User: The target is a DIP1984 family protein from an unclassified Paenibacillus: MKFAEALVNRSDLTRKIAQLKQRLERVVKVQEGEEPPEQPEALLQELERAVNEQTILIRVINRSPMR
The starting design is an 80-residue minibinder: GERLSSFLRGLLRAVIRLLRLLLADGDADPDVIRRLRRAAARATRAAAGKNPPSPEEERRLERLLDRIADKILAALAASR

Predicted starting complex, target first:
């Protein structure tokens, strides 16, 4: 993967992780006894994958020093 | 869909706090993150005392939290 592609992909993943955080925040605000708008475990699984991919991209970026 | 239990709500709040650190491009010490995760797990169990999950569900959710927290810590460490 080229360095420039890794930077773009990391930025896209950061936006996805921020979106997932906002979706989780809406889920936790649901009143007790009400059904959440999205299933929490599915959101957590999406988050796990996105964070794992971000770690991979960070390591690619950090091995390619910017000059 | 399923009702949001007090236990699961506590887990979600812990994850949200970890994501706040990650998205803030955090310089958080990995030891601080581990202590936050442990404190969140204790708060989650205390909240569940009124309507606790089954032991199997509790173990499953704790493993999920641990995996996510470990991946967030790995991302923060990789950024250093």
């Amino acid at each position: 993967m080229k360095f420039a592609e890794a930077l773009v992909n990391r930025s896209d993943l950061t936006r996805k992780i921020a979106q997932l955080k906002q979706r989780l925040e809406r889920v936790v605000k649901v009143q007790e006894g009400e059904e959440p708008p999205e299933q929490p475990e599915a959101l957590l699984q999406e988050l796990e994958r996105a964070v794992n991919e971000q770690t991979i991209l960070i390591r690619v970026i950090n091995r390619s020093p910017m000059r | 869909g399923e009702r949001l239990s007090s236990f699961l709500r506590g887990l979600l709040r812990a994850v949200i706090r970890l994501l706040r650190l990650l998205l803030a491009d955090g310089d958080a010490d990995p030891d601080v993150i581990r202590r936050l995760r442990r404190a969140a797990a204790r708060a989650t169990r205390a909240a569940a005392g009124k309507n606790p999950p089954s032991p199997e569900e509790e173990r499953r959710l704790e493993r999920l939290l641990d995996r996510i927290a470990d991946k967030i810590l790995a991302a923060l460490a990789a950024s250093r």
Where do they meet?

Reply: The binder's helices 1 and 3 lie against a largely helical surface. The target offers nonpolar side chains at L24, V28, L44, L47 and V51, bordered by charged K21, E25, E41 and E48. All structures and binding effects here are computed, not measured.

User: The starting design is the reference until something beats it. Binder L64, in helix 3, rests against target L44. Is L64->R predicted to give better affinity?

Reply: No, predicted affinity is far poorer, so the reference stays. R64 finds no stable partner and the binder shifts, pulling its L8, V15 and L22 off target P40, L44 and V51. A charged side chain probably cannot replace leucine on this nonpolar patch.

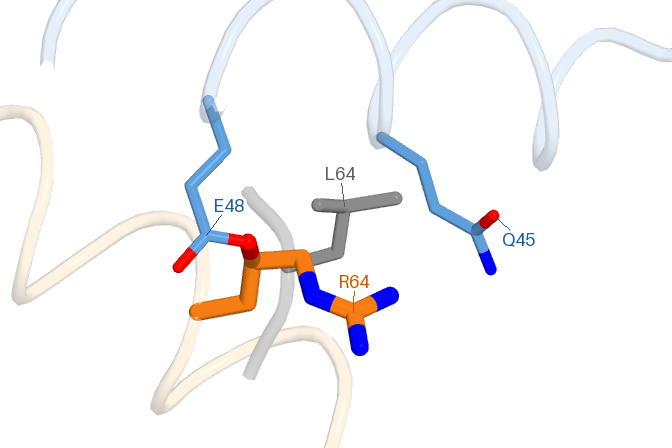
L64->R near target Q45 and E48, with the old binder overlaid on the new pose, the old side chain gray, the new one orange and target residues blue. The close-ups each come from a single predicted structure, whose polar contacts are dashed; some don't hold up in repeat predictions, and the text doesn't count them.

User: Binder G1, in the opening loop, makes a backbone hydrogen bond to target E35. Assume G1->K is introduced. Is binding predicted to drop?

Reply: No, it's predicted to stay level, and G1 is kept. K1 only grazes target Q39, while binder L4 picks up target V28 and binder S6 hydrogen-bonds to target E32. The loop seems to trade one modest attachment for others.

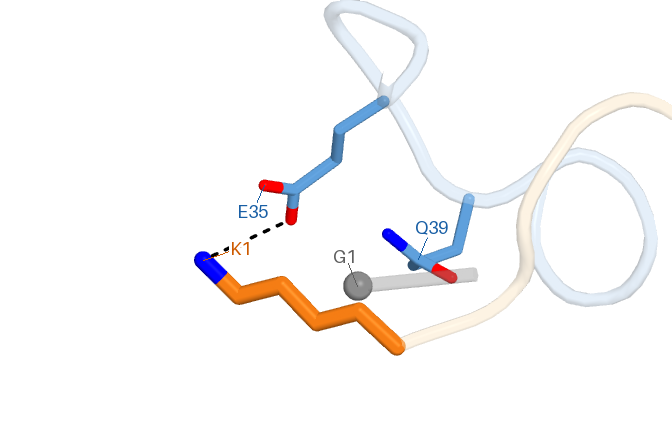
G1->K with target E35 and Q39.

User: Binder L19, in helix 1, lies against target K21 and L47. Hypothetically, would L19->M make binding worse or better?

Reply: Neither, by prediction, so L19 stays. M19 keeps those partners and reaches target I17, L20 and L24, though binder I68 loses target E48. Flexible, nonpolar methionine appears to fit, but touching more residues brings no advantage.

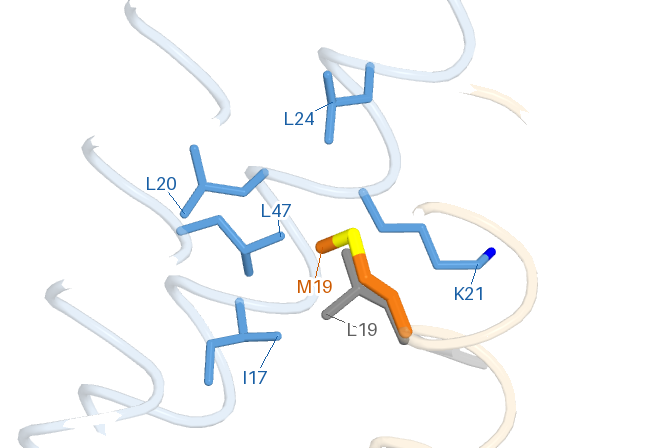
L19->M with target I17, L20, K21, L24 and L47.

User: Binder R60, in helix 3, forms a salt bridge with target E41. Does R60->M improve predicted affinity?

Reply: No, it comes out poorer, and R60 is retained. M60 hardly reaches E41. Methionine is long but uncharged, so the missing charge pair is the likely cost.

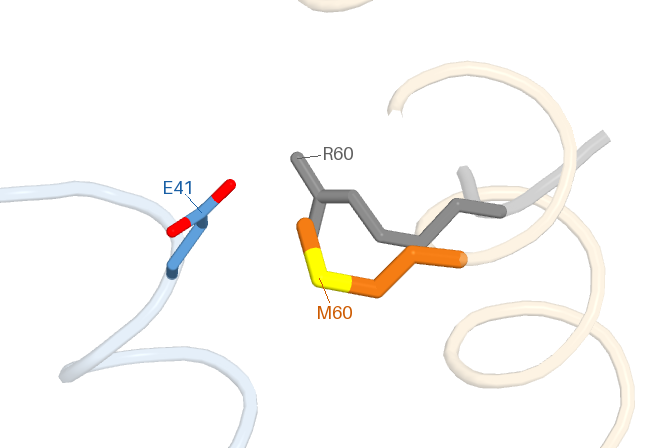
R60->M with target E41.

User: Binder A75, in helix 3, shares a backbone hydrogen bond with target T55. With A75->I, is binding expected to drop?

Reply: No, it's expected to hold level, and the reference is unchanged. I75 settles against target V51, Q54 and I58, but binder L22 leaves V51 and binder K71 loses its salt bridge to target E48. The gains and losses may cancel.

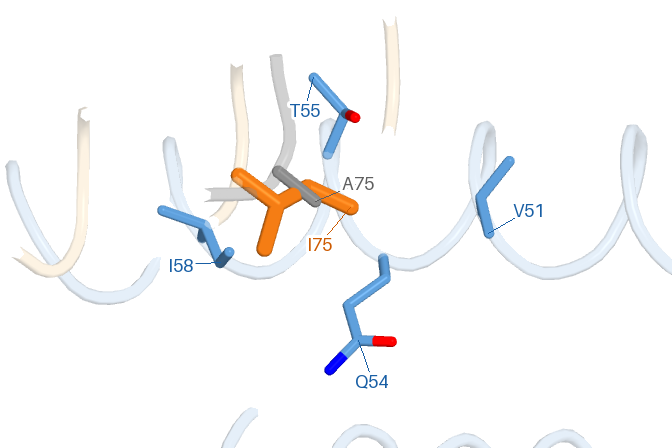
A75->I with target V51, Q54, T55 and I58.

User: Binder L12, in helix 1, touches target V28, P40 and L44. Would L12->I make binding worse or better?

Reply: Better, the predictions say, and this design becomes the reference. I12 sits against target L24 and V28, while binder L11 takes up target L44 and binder R9 leans on V28. Isoleucine is just as nonpolar but branches nearer the backbone, which may seat the helix more snugly.

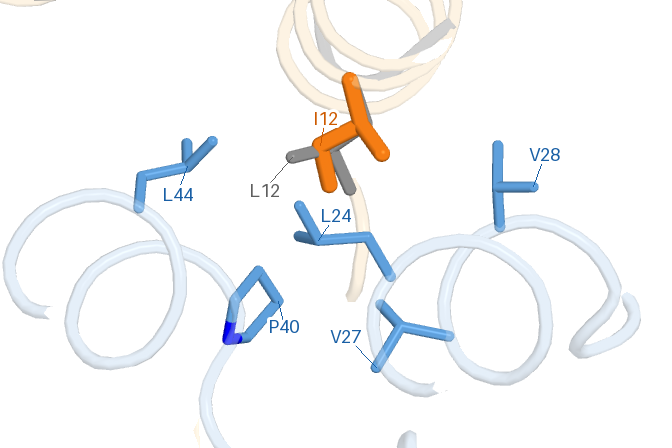
L12->I with target L24, V27, V28, P40 and L44.

User: With I12 carried forward, take binder L19 again, whose partners are target K21 and L47. Is L19->P predicted to give better affinity?

Reply: No, far poorer, and it is dropped. The model cannot place this binder with confidence. Proline lacks the backbone hydrogen that a helix needs, so it probably distorts helix 1, whereas methionine suits a helix.

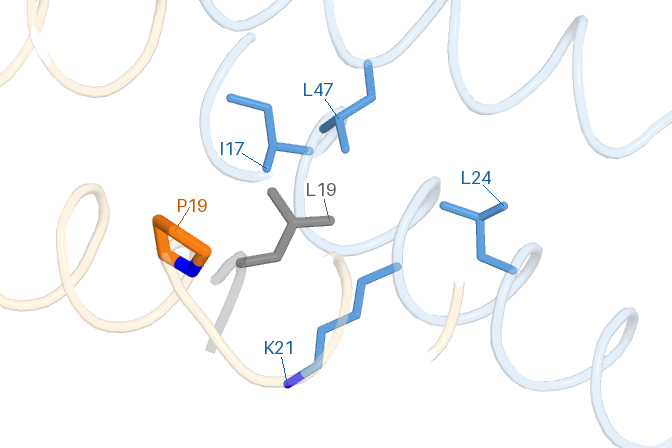
L19->P with target I17, K21, L24 and L47.

User: Binder I72, in helix 3, just brushes target V51. Suppose I72->L is made. Is binding predicted to fall?

Reply: Yes, it's predicted to fall, so I72 stays. L72 meets V51 more fully, but binder L22 loses that same residue and binder L23 loses target I17. The new leucine may gain its contact at the expense of helix 1.

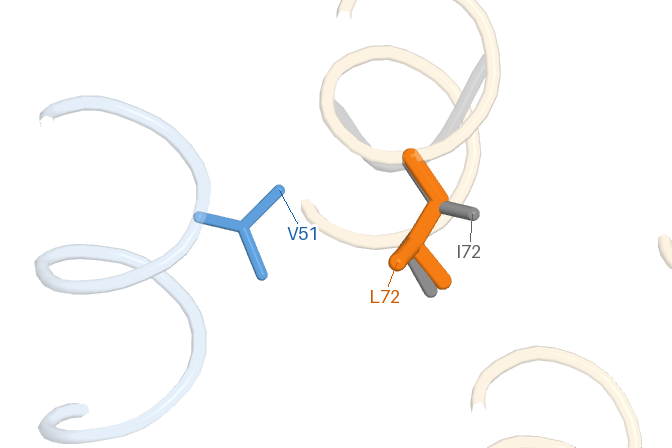
I72->L with target V51.

User: Binder I16, in helix 1, nestles among target K21, L24 and E25. Would I16->Y help or hurt?

Reply: It's predicted to hurt badly, so I16 remains. No reliable bound arrangement emerges, which leaves the cause uncertain. Tyrosine's ring may be too large for a spot in the middle of the contacting face.

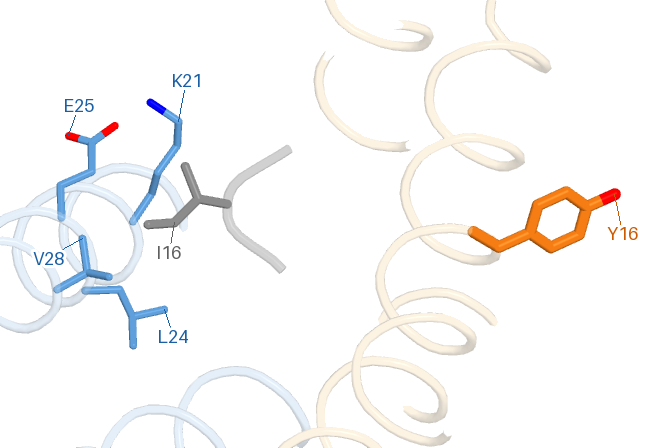
I16->Y overlaid on the earlier design's pose, with target K21, L24, E25 and V28.

User: Binder E2, in the opening loop, has a backbone hydrogen bond with target Q39 and sits near the like charge of target E41. Does E2->D give better computed affinity?

Reply: No, computed affinity is poorer, and E2 is kept. D2 only skims target E35, P36 and Q39, and binder L8 and L11 come off target P40 and L44. New contacts, including a salt bridge from binder D25 to target R10, apparently don't make up for the loosened start of helix 1.

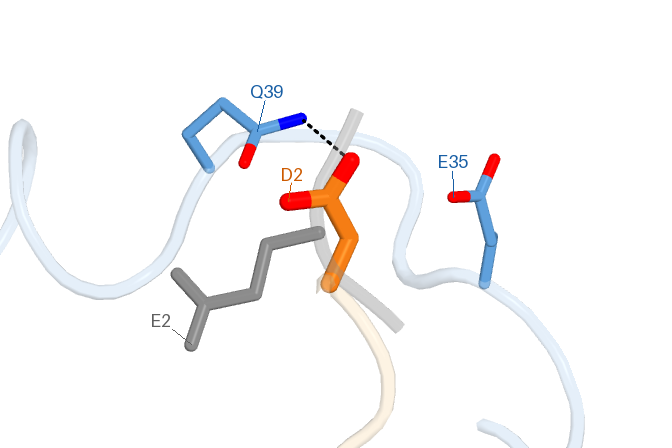
E2->D with target E35 and Q39.

User: Binder K71, in helix 3, lies along target E48, V51 and N52, forming a salt bridge with E48. Assume K71->Q. Is binding predicted to drop?

Reply: Yes, a drop is predicted, and the reference stands. Q71 keeps V51 and N52 and adds a backbone hydrogen bond with target T55. It has no hold on E48, which may account for the loss.

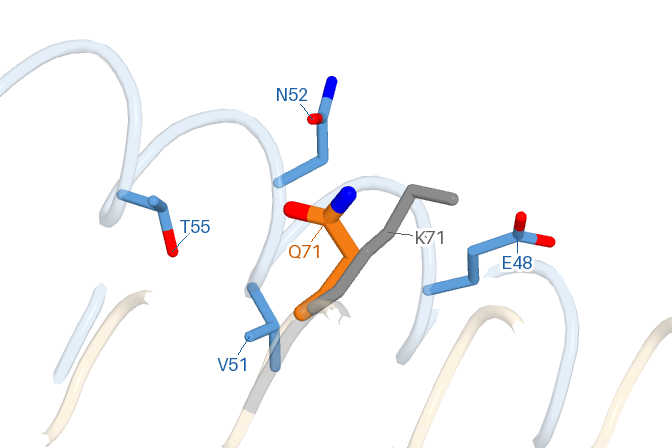
K71->Q with target E48, V51, N52 and T55.

User: From that same lysine, paired with target E48, would K71->N be worse or better?

Reply: Neither, as modelled, so K71 stays. N71 still touches target V51 and N52 and hydrogen-bonds to the backbone of E48, while binder L64 and I68 gain contacts. Both amides give up the salt bridge, so the charge looks dispensable, and staying attached to E48 may matter more.

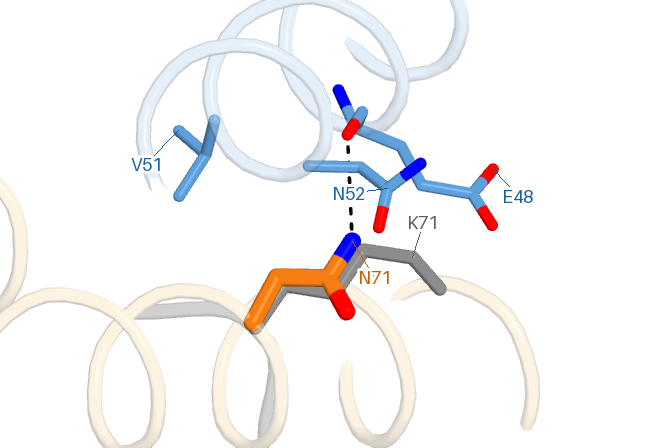
K71->N with target E48, V51 and N52.

User: Binder A75 still has its backbone hydrogen bond with target T55. Is A75->E expected to improve affinity?

Reply: No, expected affinity is far poorer, and A75 is retained. E75 lies against target Q54 and I58, while binder L22 loses target V51 and the salt bridge from binder K71 to target E48 breaks. Isoleucine causes those losses too, but glutamate presumably compensates less well, putting a charge beside nonpolar I58.

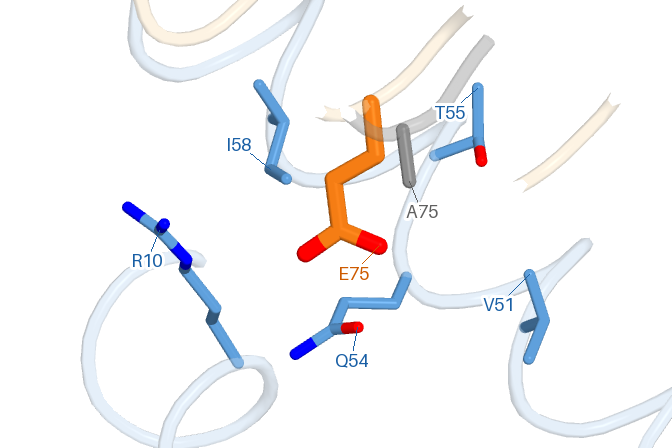
A75->E with target R10, V51, Q54, T55 and I58.

User: Binder R67, in helix 3, lies against target E48 and forms a salt bridge with it. If R67->M is introduced, is binding predicted to drop?

Reply: Yes, it's predicted to drop sharply, so R67 stays. The model gives no dependable placement for this design. Methionine cannot pair with glutamate, which suggests that this salt bridge helps anchor helix 3.

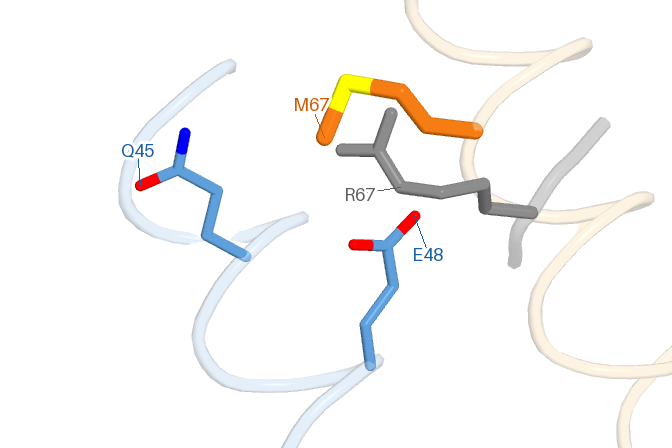
R67->M with target Q45 and E48.

User: Binder L64 still rests on target L44, and the reference now carries I12. Would L64->R make this binder worse or better?

Reply: Better, by prediction, and it becomes the new reference. R64 again has no stable target partner, and the binder moves. This time helix 2 engages, with binder L36 and R37 on target V51 and binder A43 on target L44, which binder L11 and V15 vacate. Arginine probably disfavors the old arrangement in both designs. Only position 12 separates them, though the contacts don't explain why I12 allows a favorable alternative.

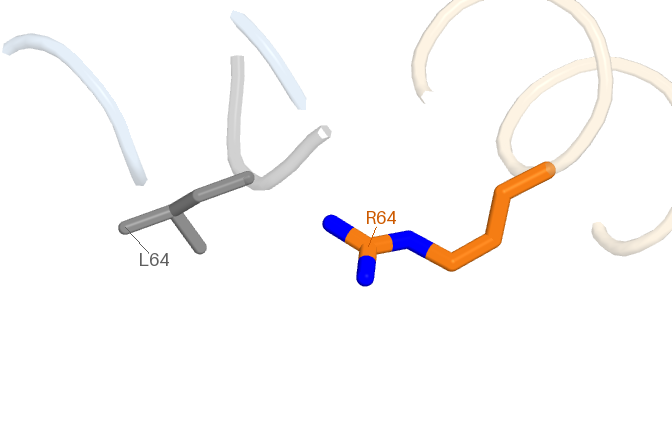
L64->R with the old binder overlaid on the new pose, and no target residue near enough to show.

User: In this arrangement, with I12 and R64, binder A75 touches target F3. Does A75->I give better predicted affinity?

Reply: No, far poorer, and A75 stays. The binder shifts again, putting I75 against target V51, Q54, T55 and I58. The earlier salt bridges from binder R60 and R67 to target E41 and E48 return, and binder L36 and R37 leave V51. Isoleucine, tolerated in the original arrangement, seems to draw the binder back toward it, forcing R64 against nonpolar target L44.

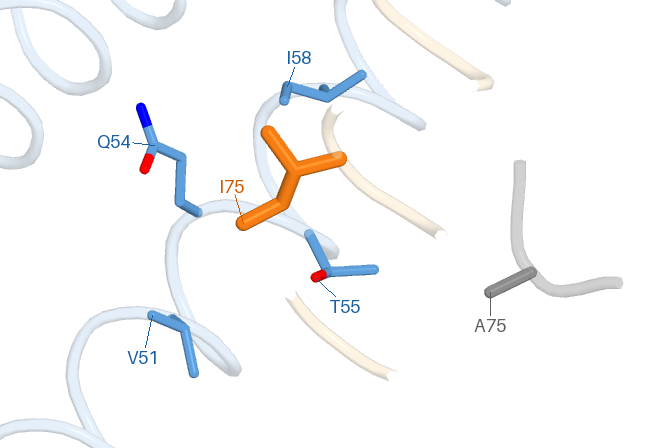
A75->I with the old binder overlaid on the new pose, showing target V51, Q54, T55 and I58.

User: Which design is best overall?

Reply: The one with L12->I and L64->R. It has a confidently modelled interface and is predicted to bind far better than the start: GERLSSFLRGLIRAVIRLLRLLLADGDADPDVIRRLRRAAARATRAAAGKNPPSPEEERRLERRLDRIADKILAALAASR

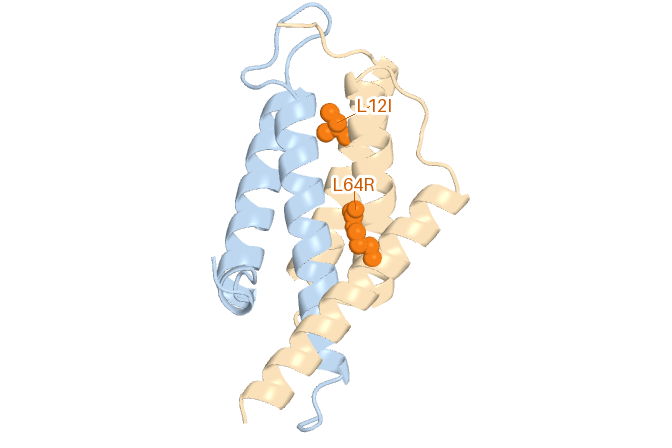
The final complex, with the target pale blue, the binder pale orange and the side chains changed from the start as orange spheres.

User: What does this target want from a binder?

Reply: The predictions favor nonpolar side chains spread over a broad surface. In helix 1, binder I12 and I16 cover target L24 and V28, and binder L19 meets target K21 and L47. Isoleucine is preferred at 12 and 16, while leucine or methionine suits 19.

In the best design, binder I33, L36, A40 and A43 in helix 2 cover the target stretch from L44 to I58. In helix 3, binder L65, I68, I72, L73 and A75 reach target F3, L7, I56 and V60. Acidic binder D66 and D70 pair with target R59 and R63. Most of these roles are inferred from the structure alone.

Other preferences depend on placement. The original arrangement favors arginines at binder 60 and 67 facing target E41 and E48, while R64 helps only alongside I12, with the binder repositioned. The predictions argue against proline at 19, tyrosine at 16, a charge pressed onto target L44, and replacing the small alanine at 75. They also favor judging each substitution in its current context, since the same change can have opposite effects in nearly identical binders.